# Fitting an antibody to an arginine-rich face of MutT

This site on the MutT protein posed a problem of mixed chemistry. Its strands interleaved arginines with aromatic rings, while the flanking loops offered acids, histidines and exposed backbone. An antibody Fv had to satisfy charged groups and cover greasy surfaces within the same small area.

Target: MISIAGITRAARHSDGASSDFDLNPEVVLPGRRVLRDAAVLVGLMDAEEGPRILLTKRSSRLKHHPGQIAFPGGKTEEGETAESAALREASEEVGLSEASVLCHLPSHETVTGFTVTPILAEVPQFDPVPEAGEVAEVFSIPASHLLEPANYTIEARRWRGEWRRYYAVPYGPYYVWGATARILRGLAERVHEDRS

Starting Fv: VH: QVQLQQSGAELARPGASVKLSCKASGYTSTDASVSWVKQRTGQGLEWIGENITFFDEIYHNEKFRGKATLTADKSSSTAYVQLSSLTSEDSAVYFCARQEMDSPEIYWGQGTLVTVSA VL: DVLMTQTPLSLPVSLGDQASISCRSSQSLLSRNGNNLLEWYLQKPGQSPKLLIYKASNRLSGVPDRFSGSGSGTDFTLKISRVEAEDLGVYYCFQLLYTLSTFGGGTKLEIK

The predicted pose of the binder on its target:
């Protein structure tokens, strides 16, 4: 059975950073890039059937990524640590008032120019308050599902004359893909390696 | 089977802004790649940029950075380009081109004439 | 920026002639997947551009087989084996390997 302690132990043995280009090494971007910092909260919630991972569904009215499944998170403010940013964004987006930080996961570089630091944390049971206009739904998915590498598929969409591949992990009505799925798959591989 | 209808001709003063639209109808997906192309009278085609809505990515020709802003409304299958701080150099026909996610086919709008005069 | 140079700028022909249009890019258009990300478009007078060839050599469905594309890397050619009246207009090459896509300057195919 997967436990928060086991997940945390596996996370501390994590490999290097990931990116939106992991499945697409052929991508050529314009010149030098200045990456902006962002942080997300990978919240582990203890439950009777095992830990669950906290997620949001973005409002369908947003300009960017409408309806996408994502961790709570956002841009780091000037002078702010990644941990502080993840907790602040979680408070704003889902009403989370407290969490216990466990560790950092390897960073993830997005094609849109962010370096994302995922913060693994233990989250107490709470009553979610979705941020009006930004978050359509606050929910969770069993860690046993998201941290099983066999549940991930590689899918593709046409992108600038070629096929761009990305990871996806479906669960019921939820379709987790892109950066969120890549971060989760990285953790899933660490957990799988620790148990085998 | 996809048809693109662009908004009507624009007559504008220097310094103004205009927003052009490109509406898709027929069997369209929610996500597509929409490109915008400029053509001044008697001249060649000039790529402005591309909005790839599935990945939420926008690419611009550097010449048009700050001049052209690409947006989309997925619910109405409509793409937009806003041209700001207009000058006579912006007088042209503007085309949209849409590619569905799984097809090599590219559908073109009829073009929108923008005329900037004092 | 990737510079796309087309030659000739104007190509007068008689109907039934073979026509050959050259496109040269300042940088290789060969992707790591082995695809040449170059397209050919035809724009007839008063009309929107239409795609003829994608990935340097693939004809779009509905494009007559008298059109053929060839080339790799930096040098590309569009050939029309027997020019017909409906083939007249301006031909453009277009690269999309680099995210700042660029058109060539165009080649006008016209009657002698």
């Amino acid at each position: 059975m997967i436990s928060i302690a086991g997940i945390t132990r596996a996370a501390r043995h994590s490999d290097g950073a990931s990116s939106d280009f992991d499945l697409n090494p052929e991508v050529v971007l314009p010149g030098r890039r200045v990456l902006r910092d962002a942080a997300v909260l990978v919240g582990l919630m203890d439950a009777e059937e095992g830990p669950r991972i906290l997620l949001t569904k973005r409002s369908s009215r947003l300009k960017h990524h409408p309806g996408q499944i994502a961790f709570p998170g956002g841009k780091t403010e000037e002078g702010e640590t990644a941990e502080s940013a993840a907790l602040r964004e979680a408070s704003e987006e889902v009403g989370l008032s407290e969490a216990s930080v466990l560790c950092h996961l390897p960073s993830h570089e997005t094609v849109t120019g962010f370096t994302v630091t995922p913060i693994l944390a233990e989250v107490p049971q709470f009553d979610p308050v979705p941020e009006a206009g930004e978050v359509a739904e606050v929910f969770s998915i069993p860690a046993s599902h998201l941290l099983e590498p066999a549940n991930y598929t590689i899918e593709a969409r046409r992108w600038r004359g070629e096929w761009r591949r990305y990871y996806a992990v479906p669960y019921g009505p939820y379709y987790v893909w892109g950066a969120t799925a890549r971060i989760l798959r990285g953790l899933a591989e660490r957990v799988h390696e620790d148990r085998s | 089977q996809v048809q693109l209808q662009q908004s009507g001709a624009e007559l504008a003063r220097p310094g103004a802004s205009v927003k052009l639209s490109c509406k898709a109808s027929g069997y369209t997906s929610t996500d597509a790649s929409v490109s915008w192309v400029k053509q001044r009278t008697g001249q060649g085609l000039e790529w402005i940029g591309e909005n790839i809505t599935f990945f939420d990515e926008i690419y611009h020709n550097e010449k048009f950075r700050g001049k052209a802003t690409l947006t989309a409304d997925k619910s109405s299958s409509t793409a937009y380009v806003q041209l700001s701080s207009l000058t006579s150099e912006d007088s042209a026909v503007y085309f949209c081109a849409r590619q569905e996610m799984d097809s090599p086919e590219i559908y073109w709008g009829q073009g929108t004439l923008v005329t900037v005069s004092a | 920026d990737v510079l796309m140079t087309q030659t000739p700028l104007s190509l007068p022909v008689s109907l039934g002639d073979q026509a050959s249009i050259s496109c040269r890019s300042s940088q290789s258009l060969l992707s790591r997947n082995g695809n040449n990300l170059l397209e050919w478009y035809l724009q007839k007078p008063g009309q929107s551009p239409k795609l003829l060839i994608y990935k340097a050599s693939n004809r779009l469905s509905g494009v007559p087989d008298r059109f053929s594309g060839s080339g790799s890397g930096t040098d590309f050619t569009l050939k029309i084996s027997r020019v017909e009246a409906e083939d007249l207009g301006v031909y453009y090459c277009f690269q999309l390997l680099y995210t700042l896509s660029t058109f060539g300057g165009g080649t006008k195919l016209e009657i002698k």

All structures were predicted, and every outcome came from computed assessment of those models, not from experiment. Numbering runs sequentially along each chain, without an antibody scheme. Binder residues carry VH or VL, and unprefixed residues are the target's. Each candidate was built on and compared with the working design, the best so far.

## CDR-H2 and the target strands

The first candidate, VH Y59D, replaced a CDR-H2 tyrosine that lay against R160. It was predicted to bind more weakly. No reliable pose emerged, but a short carboxylate probably could not replace the ring's broad surface, even near an arginine.

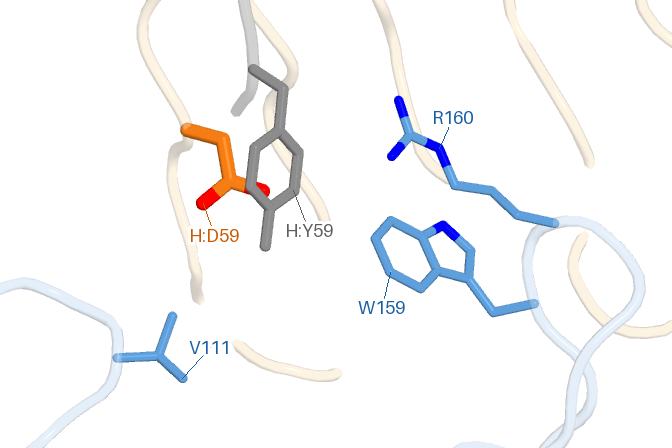
VH Y59D near target V111, W159 and R160, with the old side chain gray, the new one orange and target residues blue. Each close-up shows one of several predicted models, with close polar atoms joined by dashes; the text goes by what most predictions agree on, which may be fewer bonds.

VH E57D shortened a glutamate that touched V111, hydrogen-bonded to W159 and formed a salt bridge with R164. This was expected to hurt. The model could not place the complex with confidence; since the charge was preserved, reach may have been what mattered.

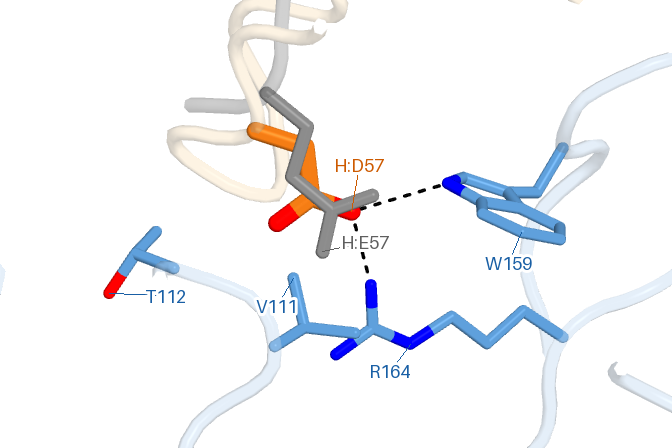
VH E57D beside target V111, T112, W159 and R164.

VH E57P exchanged the same glutamate, with its links to V111, W159 and R164, for proline. The change was computed to be unfavorable, again without a dependable pose. Proline, like aspartate, presumably could not deliver a carboxylate to R164, and it also constrains the backbone.

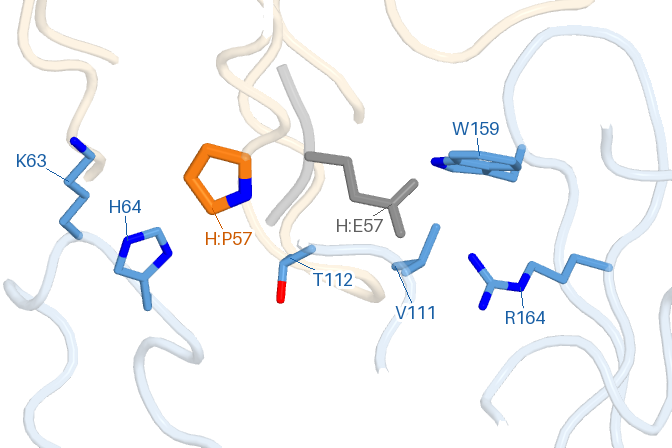
VH E57P with target H64, V111, W159 and R164.

## The CDR3 loops

In CDR-L3, VL L100T altered a leucine that only grazed P30 and R160. The candidate was predicted to bind more tightly and became the working design. The threonine still just brushed R160, but neighboring VL T99 now rested on P30, so the smaller side chain may have let the loop settle.

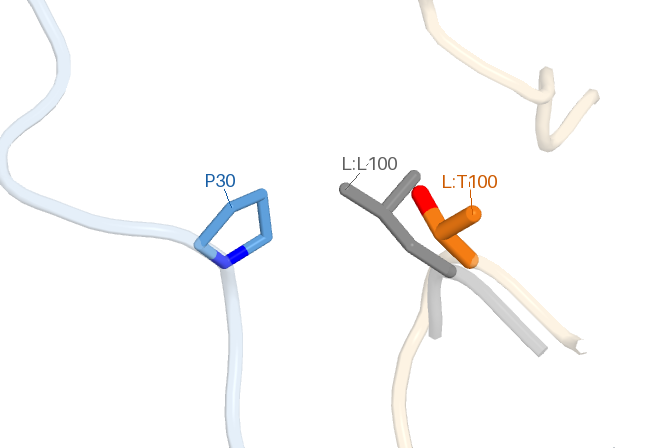
VL L100T near target P30.

VH S103D put an acid in CDR-H3, where serine made a backbone hydrogen bond with R158. It was predicted to be harmful. The aspartate scarcely reached R158, and the contacts of VL N35 with E162 and VL L96 with R160 disappeared. The added charge apparently disturbed the fit without gaining a salt bridge.

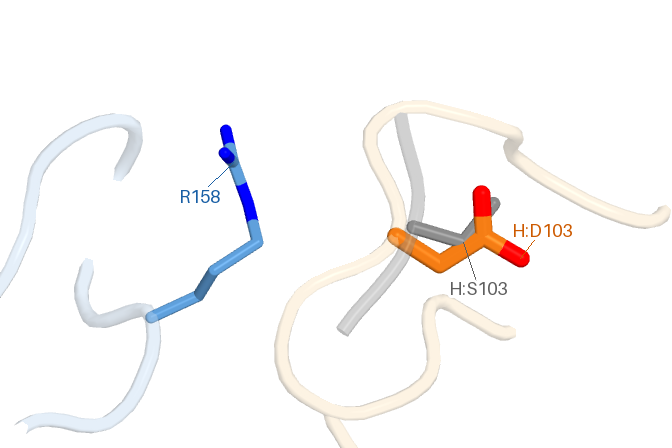
VH S103D beside target R158.

VL Y98W enlarged a CDR-L3 tyrosine whose contact was a backbone hydrogen bond with R160. This was expected to help, and it was carried forward. The tryptophan nestled against F21, N24, V27, W159 and R164, while its backbone paired with that of V28. The larger ring probably helped by bridging the target's loop and strands. The pose also shifted: VH T53 reached L62 and H65, and VH D56 reached R61, while VH F54 left W177 and VH E57 left V111.

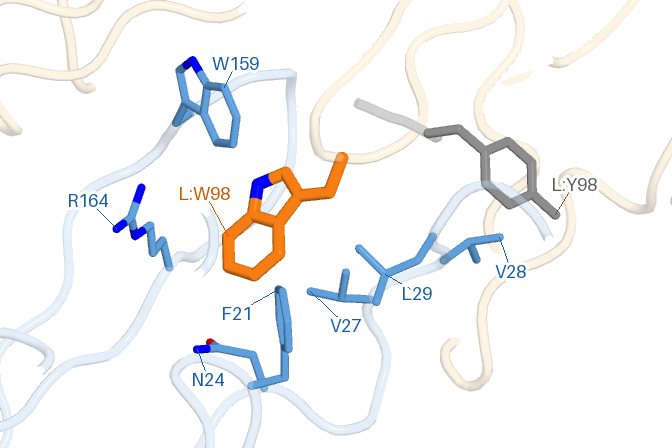
VL Y98W among target F21, N24, V27, V28, W159 and R164, with the old binder laid onto the new pose.

## Around W159 and the neighboring loops

VH E50N neutralized a CDR-H2 glutamate that hydrogen-bonded to W159 and formed a salt bridge with R160. The change was predicted to be harmless but no improvement, and the glutamate stayed. Asparagine hardly touched R160, which suggested that the bridge had repaid little more than the cost of stripping water from its charges.

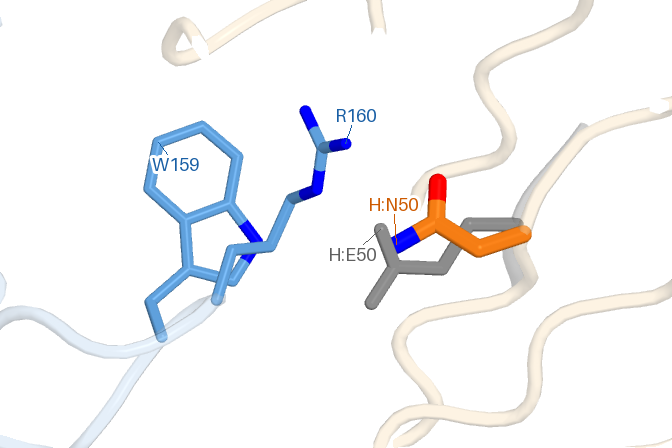
VH E50N with target W159 and R160.

VH F55R replaced a CDR-H2 phenylalanine seated among R157, R164, Y166 and W177. It was predicted to bind far more weakly. The arginine met W159 and W177 and made a backbone hydrogen bond with Q68, but lost R157, R164 and Y166; VH D56 also let go of R61. This position probably favored a neutral ring, and nearby arginines would repel another cation.

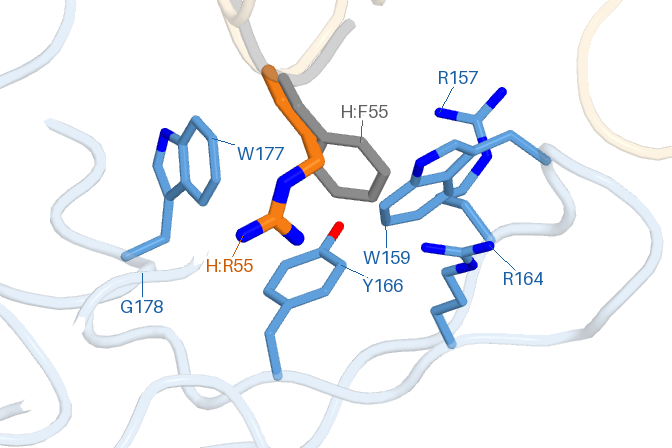
VH F55R among target R157, W159, R164, Y166 and W177.

The next candidate combined VH N51L in CDR-H2 with VL Q27N in CDR-L1. VH N51 had skimmed L62, while VL Q27 lay on P30 and hydrogen-bonded to the backbone of L29 and G31. The pair was computed to be about neutral and was not kept. The leucine packed against L62, but the shorter amide lost its hydrogen bonds. Gains and losses may have cancelled, though neither change was tested alone.

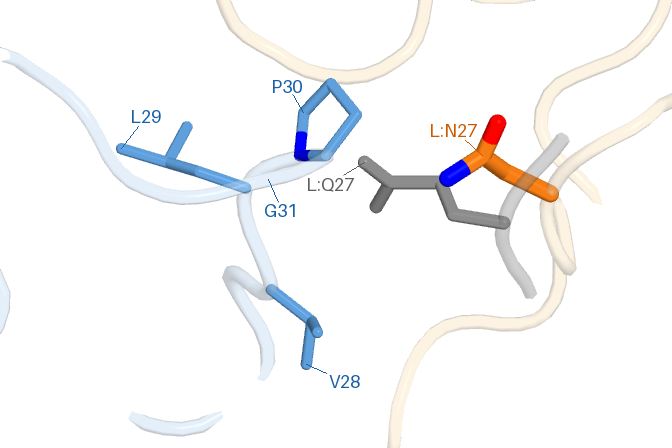
VL Q27N beside target V28, L29, P30 and G31.

## CDR-H1 and the R157 patch

VH D31Q changed a CDR-H1 aspartate at the fringe of R157. It was expected to hurt. Glutamine stayed equally peripheral, while VH T53 lost L62 and H65, and VH D56 lost R61. Longer-range attraction to R157 may have mattered, but the local contacts did not explain the result.

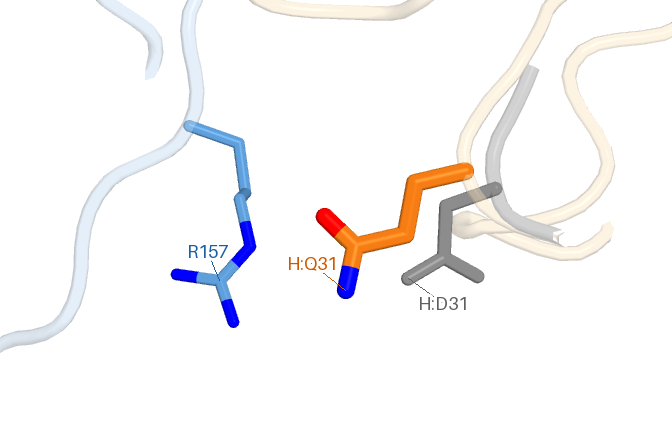
VH D31Q near target R157.

VH D31Y then came with VH E57Q, replacing both the aspartate near R157 and the glutamate that now touched T112 and paired with R164. Together they were computed to be strongly unfavorable, and no trustworthy pose was found. Removing two acids facing a basic surface was a plausible cause, but their separate effects were unknown.

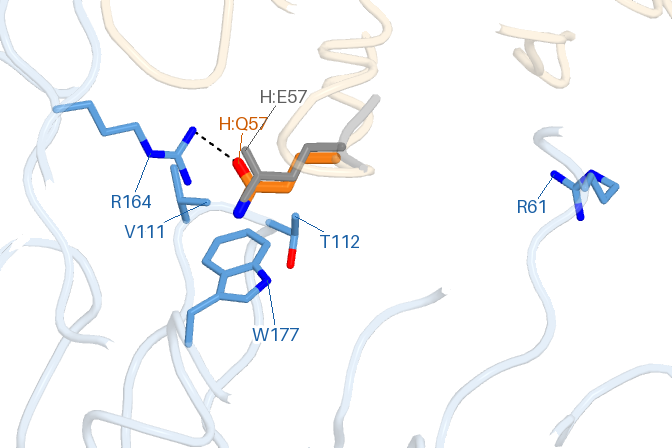
VH E57Q with target R61, T112, R164 and W177.

VH S33F and VH F55M altered a CDR-H1 serine with no stable target contact and the phenylalanine lying on R157, R164, Y166 and W177. This candidate was predicted to bind much more weakly. Its pose was uncertain. Methionine, like arginine, lacked the aromatic ring, but the new bulk at VH 33 could equally have been responsible.

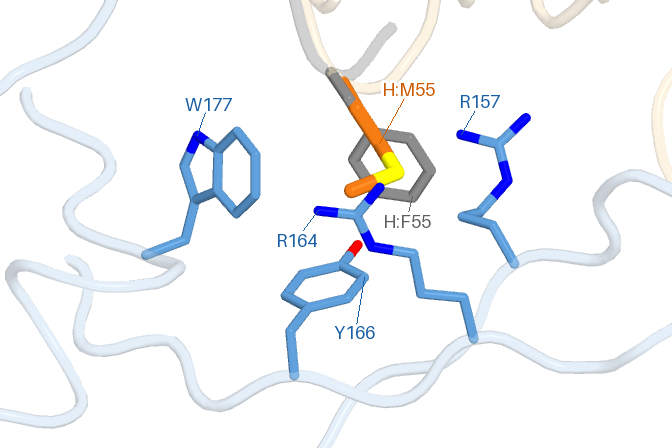
VH F55M with target R157, R164, Y166 and W177, the variant laid onto the earlier design's pose.

## The VH loops between H65 and R157

VH I58W in CDR-H2 was paired with VH D102L in CDR-H3. The isoleucine had rested on R61, and the aspartate had formed a salt bridge with R157 and a hydrogen bond to the R158 backbone. The combination was predicted to be harmful. Tryptophan packed against and hydrogen-bonded to H64, whereas leucine merely brushed W163. Losing the acid's interactions may have outweighed the new contact, although the changes were not separated.

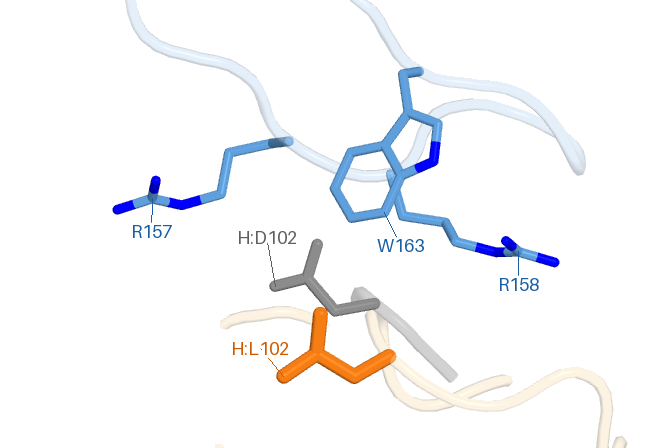
VH D102L near target R157, R158 and W163.

VH I52N and VH D56G both lay in CDR-H2. The isoleucine had packed on W159; the aspartate had touched H65 and held R61 through a salt bridge and a backbone hydrogen bond. This candidate was predicted to bind far more tightly and became the working design. Asparagine made little contact with W159, but glycine paired backbone to backbone with H65. VH F55 and VH E57 also engaged H65, while VH T53 released it and VH F55 left R157. Glycine's flexibility may have allowed a closer approach, but the gain could be credited only to the pair.

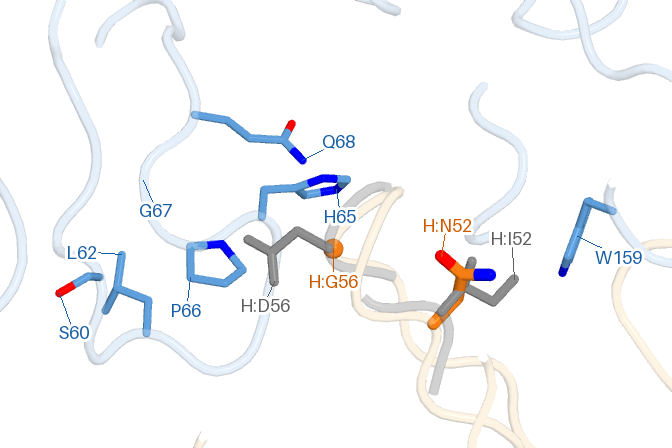
VH D56G and VH I52N with target L62, H65, P66, Q68 and W159.

VH F54W and VL S28K changed a CDR-H2 phenylalanine lying on R157 and Y166 and a CDR-L1 serine that grazed V28. They were expected to hurt badly. Tryptophan added contacts with Y175 and W177, and lysine found no lasting partner. Meanwhile VH E50 lost its hydrogen bond to W159, and VH E57 left H65. The larger ring may have displaced CDR-H2, or the added positive charge may have been unwelcome.

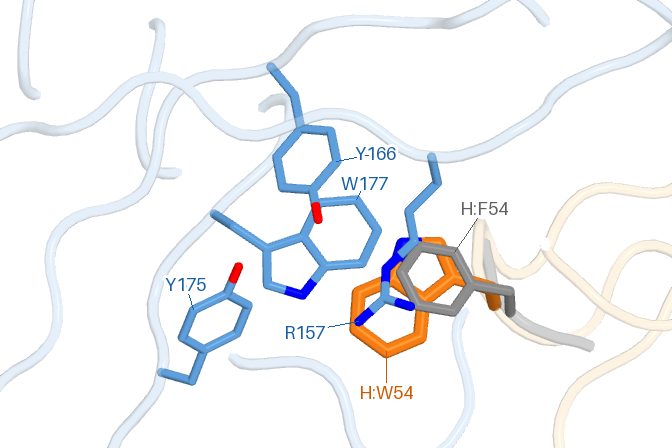
VH F54W among target R157, Y166, Y175 and W177.

## The interface as a whole

The best design carried VL L100T, VL Y98W, VH I52N and VH D56G. It was predicted to bind far more tightly than the starting Fv, with a confidently modelled interface.

Final Fv: VH: QVQLQQSGAELARPGASVKLSCKASGYTSTDASVSWVKQRTGQGLEWIGENNTFFGEIYHNEKFRGKATLTADKSSSTAYVQLSSLTSEDSAVYFCARQEMDSPEIYWGQGTLVTVSA VL: DVLMTQTPLSLPVSLGDQASISCRSSQSLLSRNGNNLLEWYLQKPGQSPKLLIYKASNRLSGVPDRFSGSGSGTDFTLKISRVEAEDLGVYYCFQLLWTTSTFGGGTKLEIK

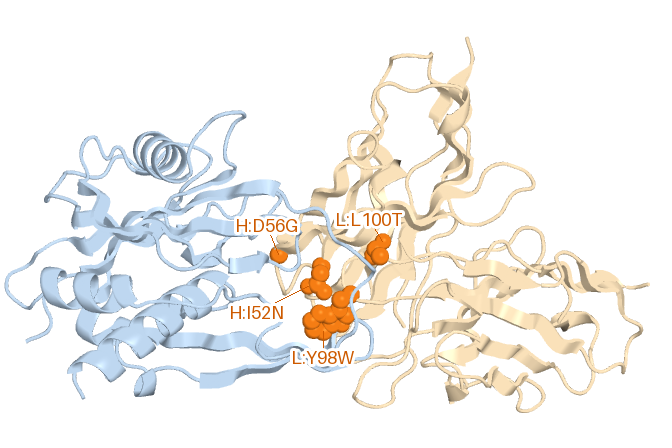
The final complex, with the target pale blue, the binder pale orange and side chains that differ from the start as orange spheres.

The predictions favored aromatic rings in particular places: tryptophan at VL 98 between F21, V27 and W159, phenylalanine at VH 55 against R164, Y166 and W177, and tyrosine at VH 59, which ended up on V111 and W159. They also favored glutamate at VH 57 to reach R164, aspartate at VH 31 and, less certainly, aspartate at VH 102 and phenylalanine at VH 54 beside R157. VL S31, VL N33 and VL N35 supplied hydrogen bonds to E162, though they were never varied.

Smaller residues suited the approaches to target loops: threonine at VL 100 near P30, and glycine at VH 56 against H65, accompanied by asparagine at VH 52. The models argued against a cation at VH 55, a shorter side chain at VH 57, and adding aspartate at VH 59 or VH 103 simply because an arginine lay nearby.